# Side-chain chemistry at a nanobody–cupin interface

A surface that mixes aromatic rings with carboxylates poses a double problem: a binder must cover the nonpolar groups without stripping water from charges it cannot pair. The site examined here, on a bacterial (S)-ureidoglycine aminohydrolase cupin domain-containing protein, was such a surface. None of the binders was made or assayed, and all structures and binding effects were computed.

Target sequence: MTASTFRLTPNPEGMTPSEFTNPSSFTTGDKTEMNLFAYASEDERLLSGVWECAPAREDYPDGYPVHEMMHIISGSVTLTQPDGRSETFTAGDTFFIPKGSPCTWENTQTMRKFYMIAGFV

Starting nanobody: EVQLVESGGGLVQPGRSLTLSCAASGFNLIFYNAGWYRQAPGKQRELVAAIKFGRKIYADSVKGRFTISRDNAKNSIYLQMNSLRPEDTALYYCAAEKVLSEGNEIYWGQGTQVTVSS

Backbone model:
Amino acid sequence: MTASTFRLTPNPEGMTPSEFTNPSSFTTGDKTEMNLFAYASEDERLLSGVWECAPAREDYPDGYPVHEMMHIISGSVTLTQPDGRSETFTAGDTFFIPKGSPCTWENTQTMRKFYMIAGFV
Amino acid sequence: EVQLVESGGGLVQPGRSLTLSCAASGFNLIFYNAGWYRQAPGKQRELVAAIKFGRKIYADSVKGRFTISRDNAKNSIYLQMNSLRPEDTALYYCAAEKVLSEGNEIYWGQGTQVTVSS
Repeated sequence: MTASTFRLTPNPEGMTPSEFTNPSSFTTGDKTEMNLFAYASEDERLLSGVWECAPAREDYPDGYPVHEMMHIISGSVTLTQPDGRSETFTAGDTFFIPKGSPCTWENTQTMRKFYMIAGFV
Repeated sequence: EVQLVESGGGLVQPGRSLTLSCAASGFNLIFYNAGWYRQAPGKQRELVAAIKFGRKIYADSVKGRFTISRDNAKNSIYLQMNSLRPEDTALYYCAAEKVLSEGNEIYWGQGTQVTVSS
């Protein structure tokens, strides 16, 4: 199929439950997680879409597993470095986590993001 | 022909360990999210452990006891199961899932039985 431009919106049709978060990482009784893979390249090296997740905390002491660019649609997320420095990203912010970056991810409220990932192969 | 073949199941005593293996043929597993699922009699199939986009995901009931790994050279994934309990008794399935722009492609193995009893 020939690739073409398409619009990705913040609340698209086709979001479905997903299981990319360890159940133990959720910090409340709400384990809701939703995803849409809006684009997957034919070589399977690039994925992009919309993701939403209830409050969760995940440690990546050995490094983040993918290259990921994120744009926060709603809610917020805090990334904390091994030396204790942290930054909170809120709606409208765009940021990037290089693969291998040690960090801690925490969202204390439900958040939604656009994302693009690579390097998972 | 696409196949996933599980092995390593058996009868073991509580507290012991087993390693399950899953070998893929007919396709390259590196391009797939892959994992282990299990089904006990009268229960629904449940996730045990998976590697999804580089992330290792574990069910609450096995986290800390089971470890999933992937060996790309052998086109295989493994499940190291330590501190086995009777409630781990089930048929264990390997699965591989590839994200496609028009939906997901998923393949299942036939399963290997794990029985934990005295």

Residues were numbered sequentially along each chain, not by an antibody scheme. Each design was built on the template, meaning the best binder up to that point.

## 1. I30R/K56P

In the starting nanobody, I30 in CDR1 lay against target V121, and the backbone of K56 in CDR2 hydrogen-bonded to target N22. Compared with I30R/K56P, the template was predicted to remain by far the better binder. No reliable pose emerged, so neither edit could be singled out.

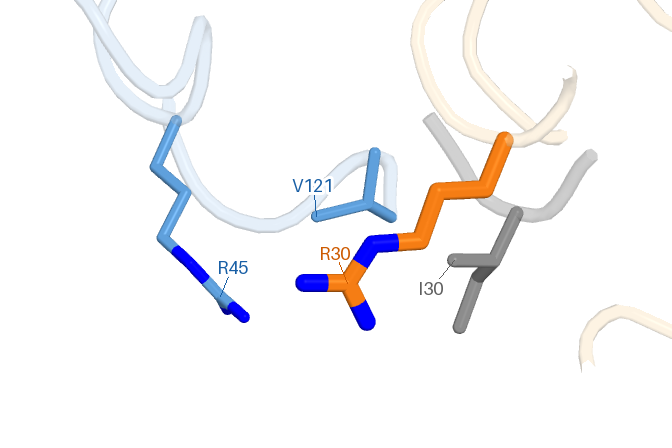
I30R near target R45 and V121, with the old side chain gray, the new one orange and target residues blue. Dashes in these pictures mark polar contacts in a single prediction; a bond that most other predictions lack is treated as absent in the text.

## 2. Y32K

Y32, in CDR1, had no stable contact with the target. Predicted affinity rose with Y32K, and this design became the template. The lysine formed a salt bridge with target E44, the likely source of the gain. In CDR3, S101 and E102 also acquired hydrogen bonds to the target backbone at A40 and F37, respectively.

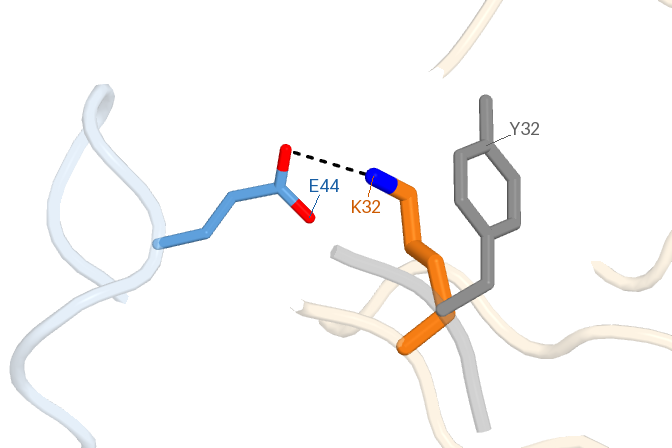
Y32K beside target E44.

## 3. E97K/G103S

Both original CDR3 residues only grazed target F37. For this binder, E97K/G103S was predicted to hinder binding severely. The complex could not be modelled with confidence, leaving open whether charge reversal or the loss of glycine's flexibility was responsible.

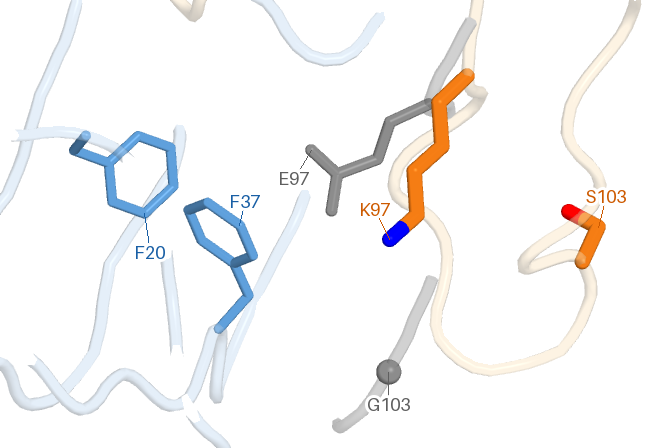
E97K/G103S with target F20 and F37.

## 4. R55Y

R55, in CDR2, hydrogen-bonded to target Y60 and Y64 and rested against the former. Introducing R55Y brought a decline in modelled binding. The nanobody adopted a different pose, with the tyrosine against target F20, T21, N22 and P23, suggesting that arginine had helped to orient this template.

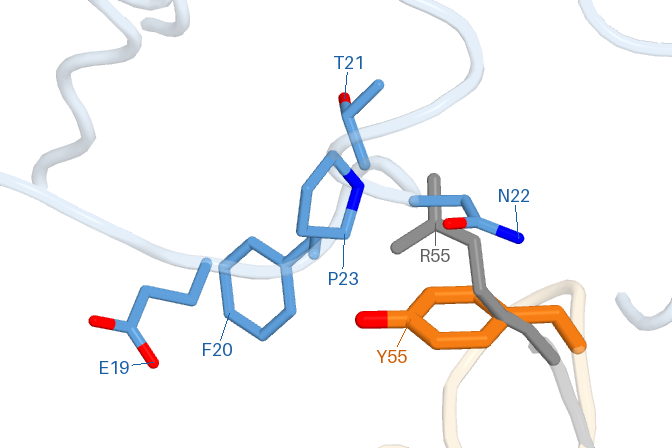
R55Y with target E19 through P23, the old binder overlaid on the new pose.

## 5. V99L

V99, in CDR3, sat against target F37 and L47. Introduced into the template, V99L produced a large loss in predicted binding. Leucine kept both partners and reached target E44, but binder F31 lost its contact with that glutamate, and the hydrogen bonds from binder S101 and E102 disappeared. The longer side chain probably displaced the loop from the target strand.

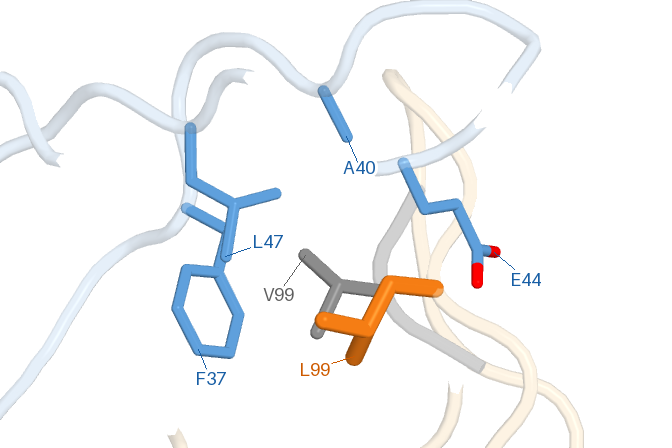
V99L among target F37, A40, E44 and L47.

## 6. F31N/E102Y

F31 touched target E44, R45 and V121, while E102 paired backbone to backbone with target F37. The F31N/E102Y variant was expected to bind more avidly than the template, and both edits were carried forward.

N31 retained only target V121. Y102 kept the backbone bond and added packing against target L36 and A38, and binder R55 gained a salt bridge to target E58. Covering nonpolar strand residues with a ring plausibly helped, although the two edits were not separated.

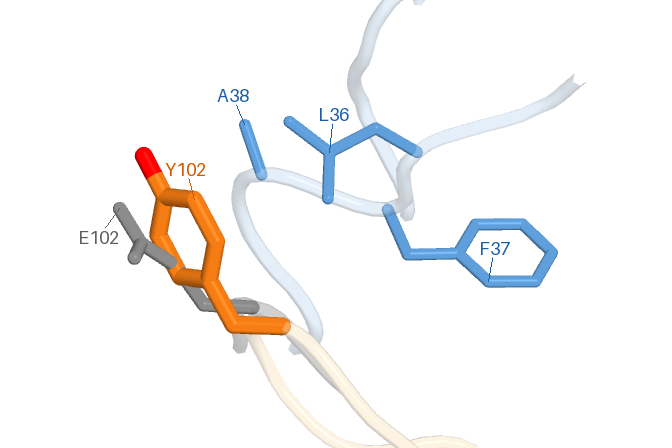
E102Y alongside target L36, F37 and A38.

## 7. F53V/R55H

In CDR2, F53 occupied a hydrophobic patch formed by target F20, F37, L47 and I117, while R55 engaged target E58, Y60, P65 and the F20 backbone. With F53V/R55H in place, the design was predicted to fall far short of the template. The pose shifted, valine scarcely reached the patch, and histidine kept only target Y60. Both replacements were probably too short to preserve the original contacts.

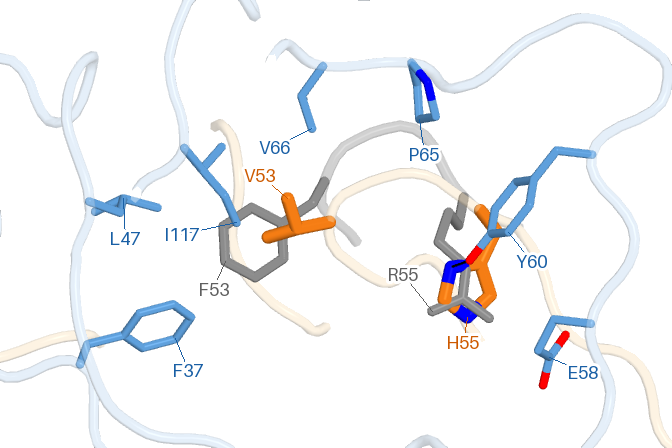
F53V/R55H with target F37, L47, E58, Y60, P65 and I117.

## 8. I30E

I30 no longer made a persistent contact in this template. Computed affinity stayed about level with I30E, and the edit was not retained. Glutamate likewise found no partner, which suggested a solvent-facing position able to tolerate a charge.

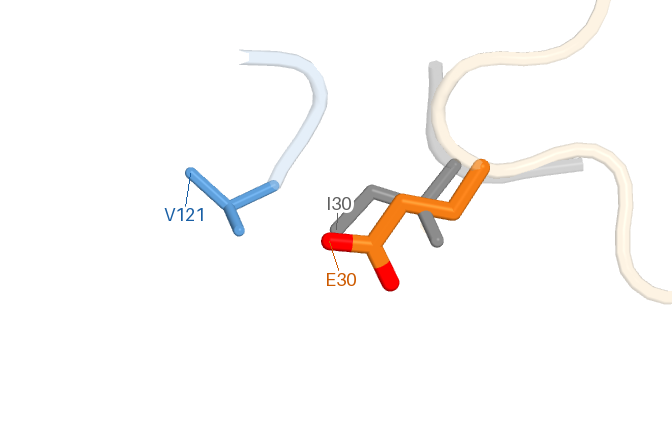
I30E near target V121.

## 9. K52H/S101Y

K52, in CDR2, lay against target F20 and formed a salt bridge with target E19, while S101 hydrogen-bonded to the backbone of target A40. K52H/S101Y greatly hindered binding in the prediction. No dependable pose was found. A shorter, mostly neutral histidine would replace lysine's ion pair poorly, but its effect was not isolated.

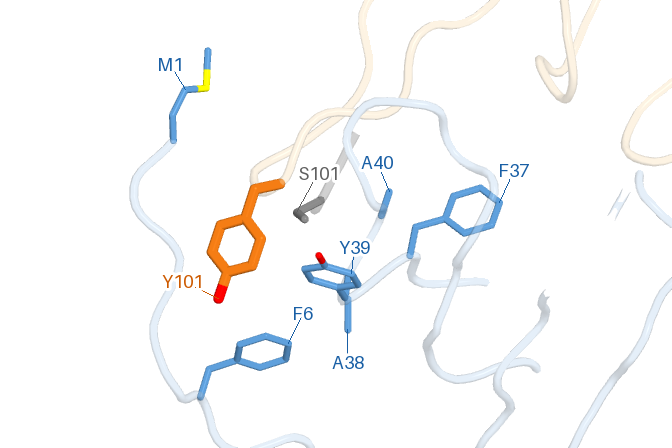
S101Y with target M1, F6 and F37 through A40.

## 10. S101T

The same serine, bonded to the backbone of target A40, was next edited alone. Introducing S101T gave no appreciable shift in predicted binding, and the template stood. Threonine preserved the hydrogen bond, presumably through its hydroxyl, and added contact with target Y39, while binder F53 lost target I117.

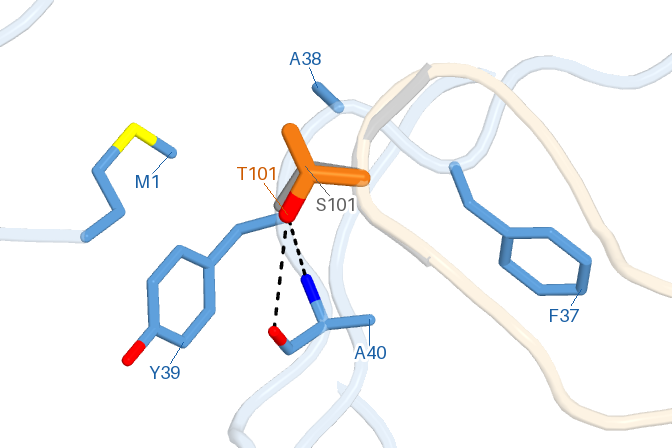
S101T with target M1 and F37 through A40.

## 11. F53A/V99Y

F53 and V99 shared target F37 and L47, and F53 also reached target F20 and I117. Placed in the template, F53A/V99Y produced a loss in computed binding. Alanine kept only target F20, tyrosine added packing on target E44, and binder R55 lost its salt bridge. The added bulk in CDR3 apparently could not replace the ring removed from CDR2.

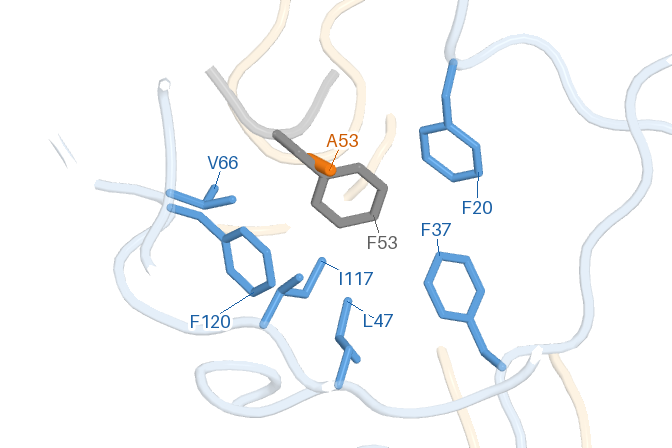
F53A with target F20, F37, L47, V66, I117 and F120.

## 12. N33D/Y102K

N33, in CDR1, lightly brushed target F20, and Y102 covered target L36 and A38. The N33D/Y102K variant was expected to bind far less avidly than the template. Its placement was too uncertain to supply an explanation, although either edit could have put a charge against nonpolar surface.

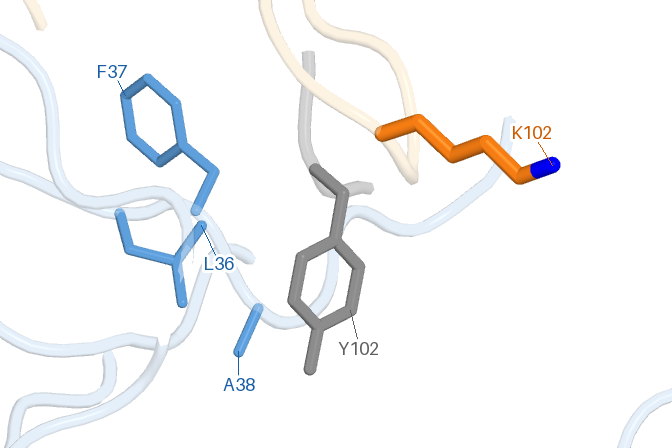
Y102K alongside target L36, F37 and A38.

## 13. K32H

K32 held the salt bridge to target E44. Set against K32H, the template was predicted to be much the stronger binder. Histidine made no lasting contact, and binder R55 also lost its ion pair with target E58. Since neither tyrosine nor histidine engaged the target from here, lysine's reach and charge seemed to be what mattered.

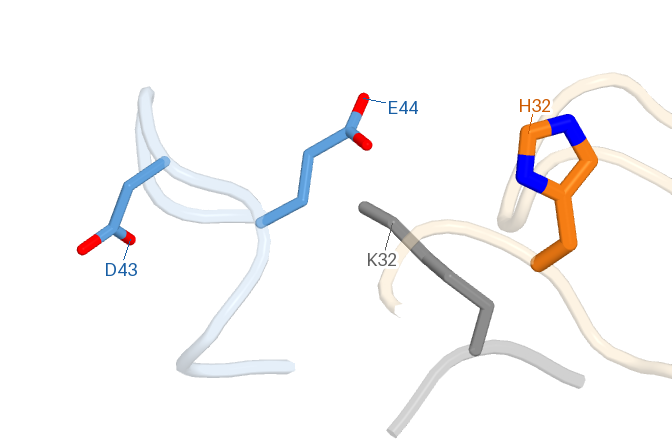
K32H near target D43 and E44.

## 14. R55Y/K56P

R55 contacted target F20, E58, Y60 and P65, and the K56 backbone bonded to target N22. Predicted affinity went up with R55Y/K56P, which became the template.

In a shifted pose, Y55 lay against target Y60 and P65 and hydrogen-bonded to the backbone of target D59, while P56 had no steady partner. Target F20 lost binder F53 but gained binder N33 and framework Y37. Proline may have shaped the loop to suit tyrosine. Each edit had appeared in a poorer design on an earlier template, however, so the intervening changes could also have contributed.

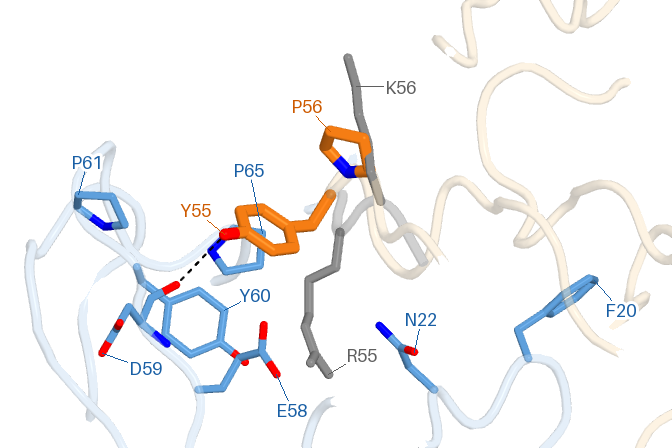
R55Y/K56P with target F20, N22, E58 through P61, and P65.

## 15. Y55H/S101Y

Y55 engaged target D59, Y60 and P65, whereas S101 now only skimmed target A38, Y39 and A40. For this binder, Y55H/S101Y was modelled as impairing binding. Histidine contacted target E58 and Y60 but gave up D59 and P65, and Y101 reached target M1 and F6. The smaller ring may have covered its site less well, though the cost could not be assigned to one edit.

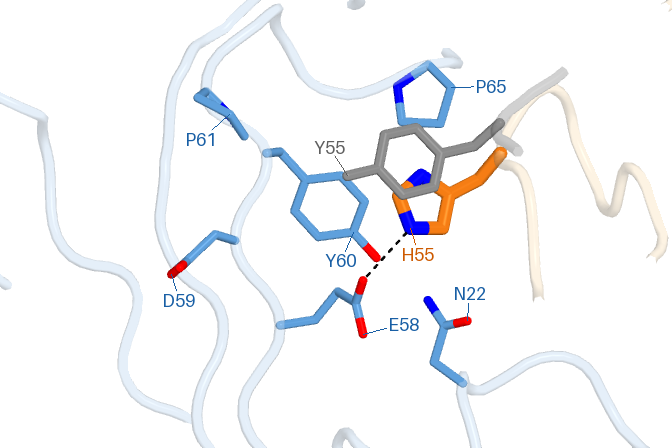
Y55H with target N22, E58 through P61, and P65.

## 16. I30E/A34V

I30 and A34 made only marginal contact with target V121 and F20, respectively. Introducing I30E/A34V left predicted binding about the same, and the template was kept. Neither new residue held a contact. The pose shifted, with binder Y37 moving from target F20 to E19 and binder F53 regaining target F20, exchanges that may have cancelled out.

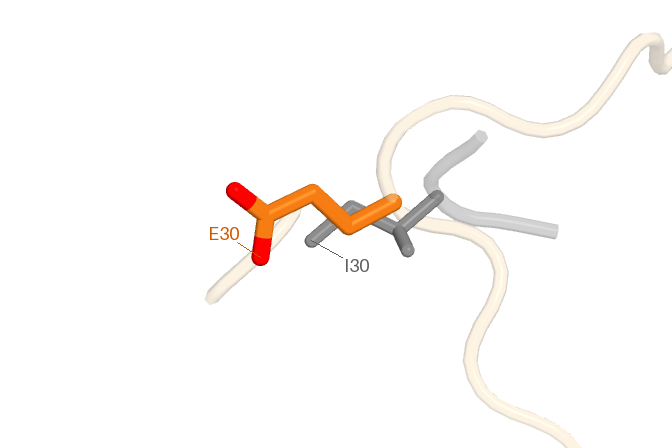
I30E, with no target residue near enough to be drawn.

## What the predictions favored

The best binder was design 14, which carried F31N/Y32K/R55Y/K56P/E102Y. It was predicted to bind far better than the starting nanobody, and its interface was modelled with confidence.

Final nanobody: EVQLVESGGGLVQPGRSLTLSCAASGFNLINKNAGWYRQAPGKQRELVAAIKFGYPIYADSVKGRFTISRDNAKNSIYLQMNSLRPEDTALYYCAAEKVLSYGNEIYWGQGTQVTVSS

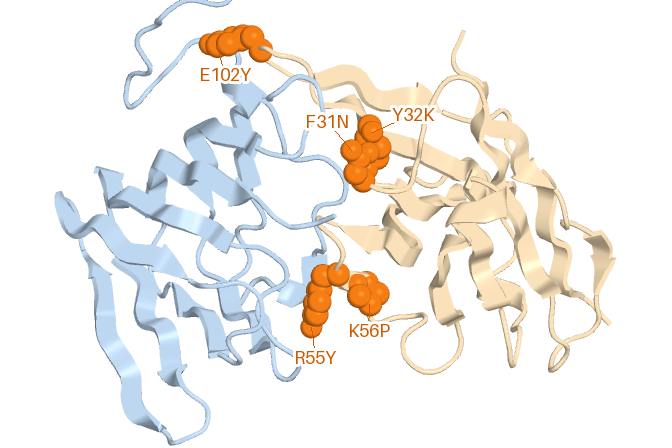
The final complex, with the target pale blue, the binder pale orange and side chains that differ from the start as orange spheres.

The predictions favored a hydrophobic center with precisely placed polar groups around it. Aromatic F53 and compact V99 covered target F37 and L47, while binder N33, Y37, L47, A50 and I57 helped to enclose target F20. A long cation at binder position 32, paired with target E44, had the clearest support from single edits. Binder K52 supplied another salt bridge, to target E33 in the final pose.

Paired edits pointed to tyrosine at binder position 102, over target L36 and A38, and to tyrosine at 55, against target Y60 and P65, when proline followed it. Binder position 30 tolerated glutamate, and 101 accepted either small hydroxyl residue. The predictions argued against lengthening V99 or exchanging K32 for histidine and, less directly, against shrinking F53, placing histidine at 52 or 55, or introducing aspartate at 33 or lysine at 97 or 102.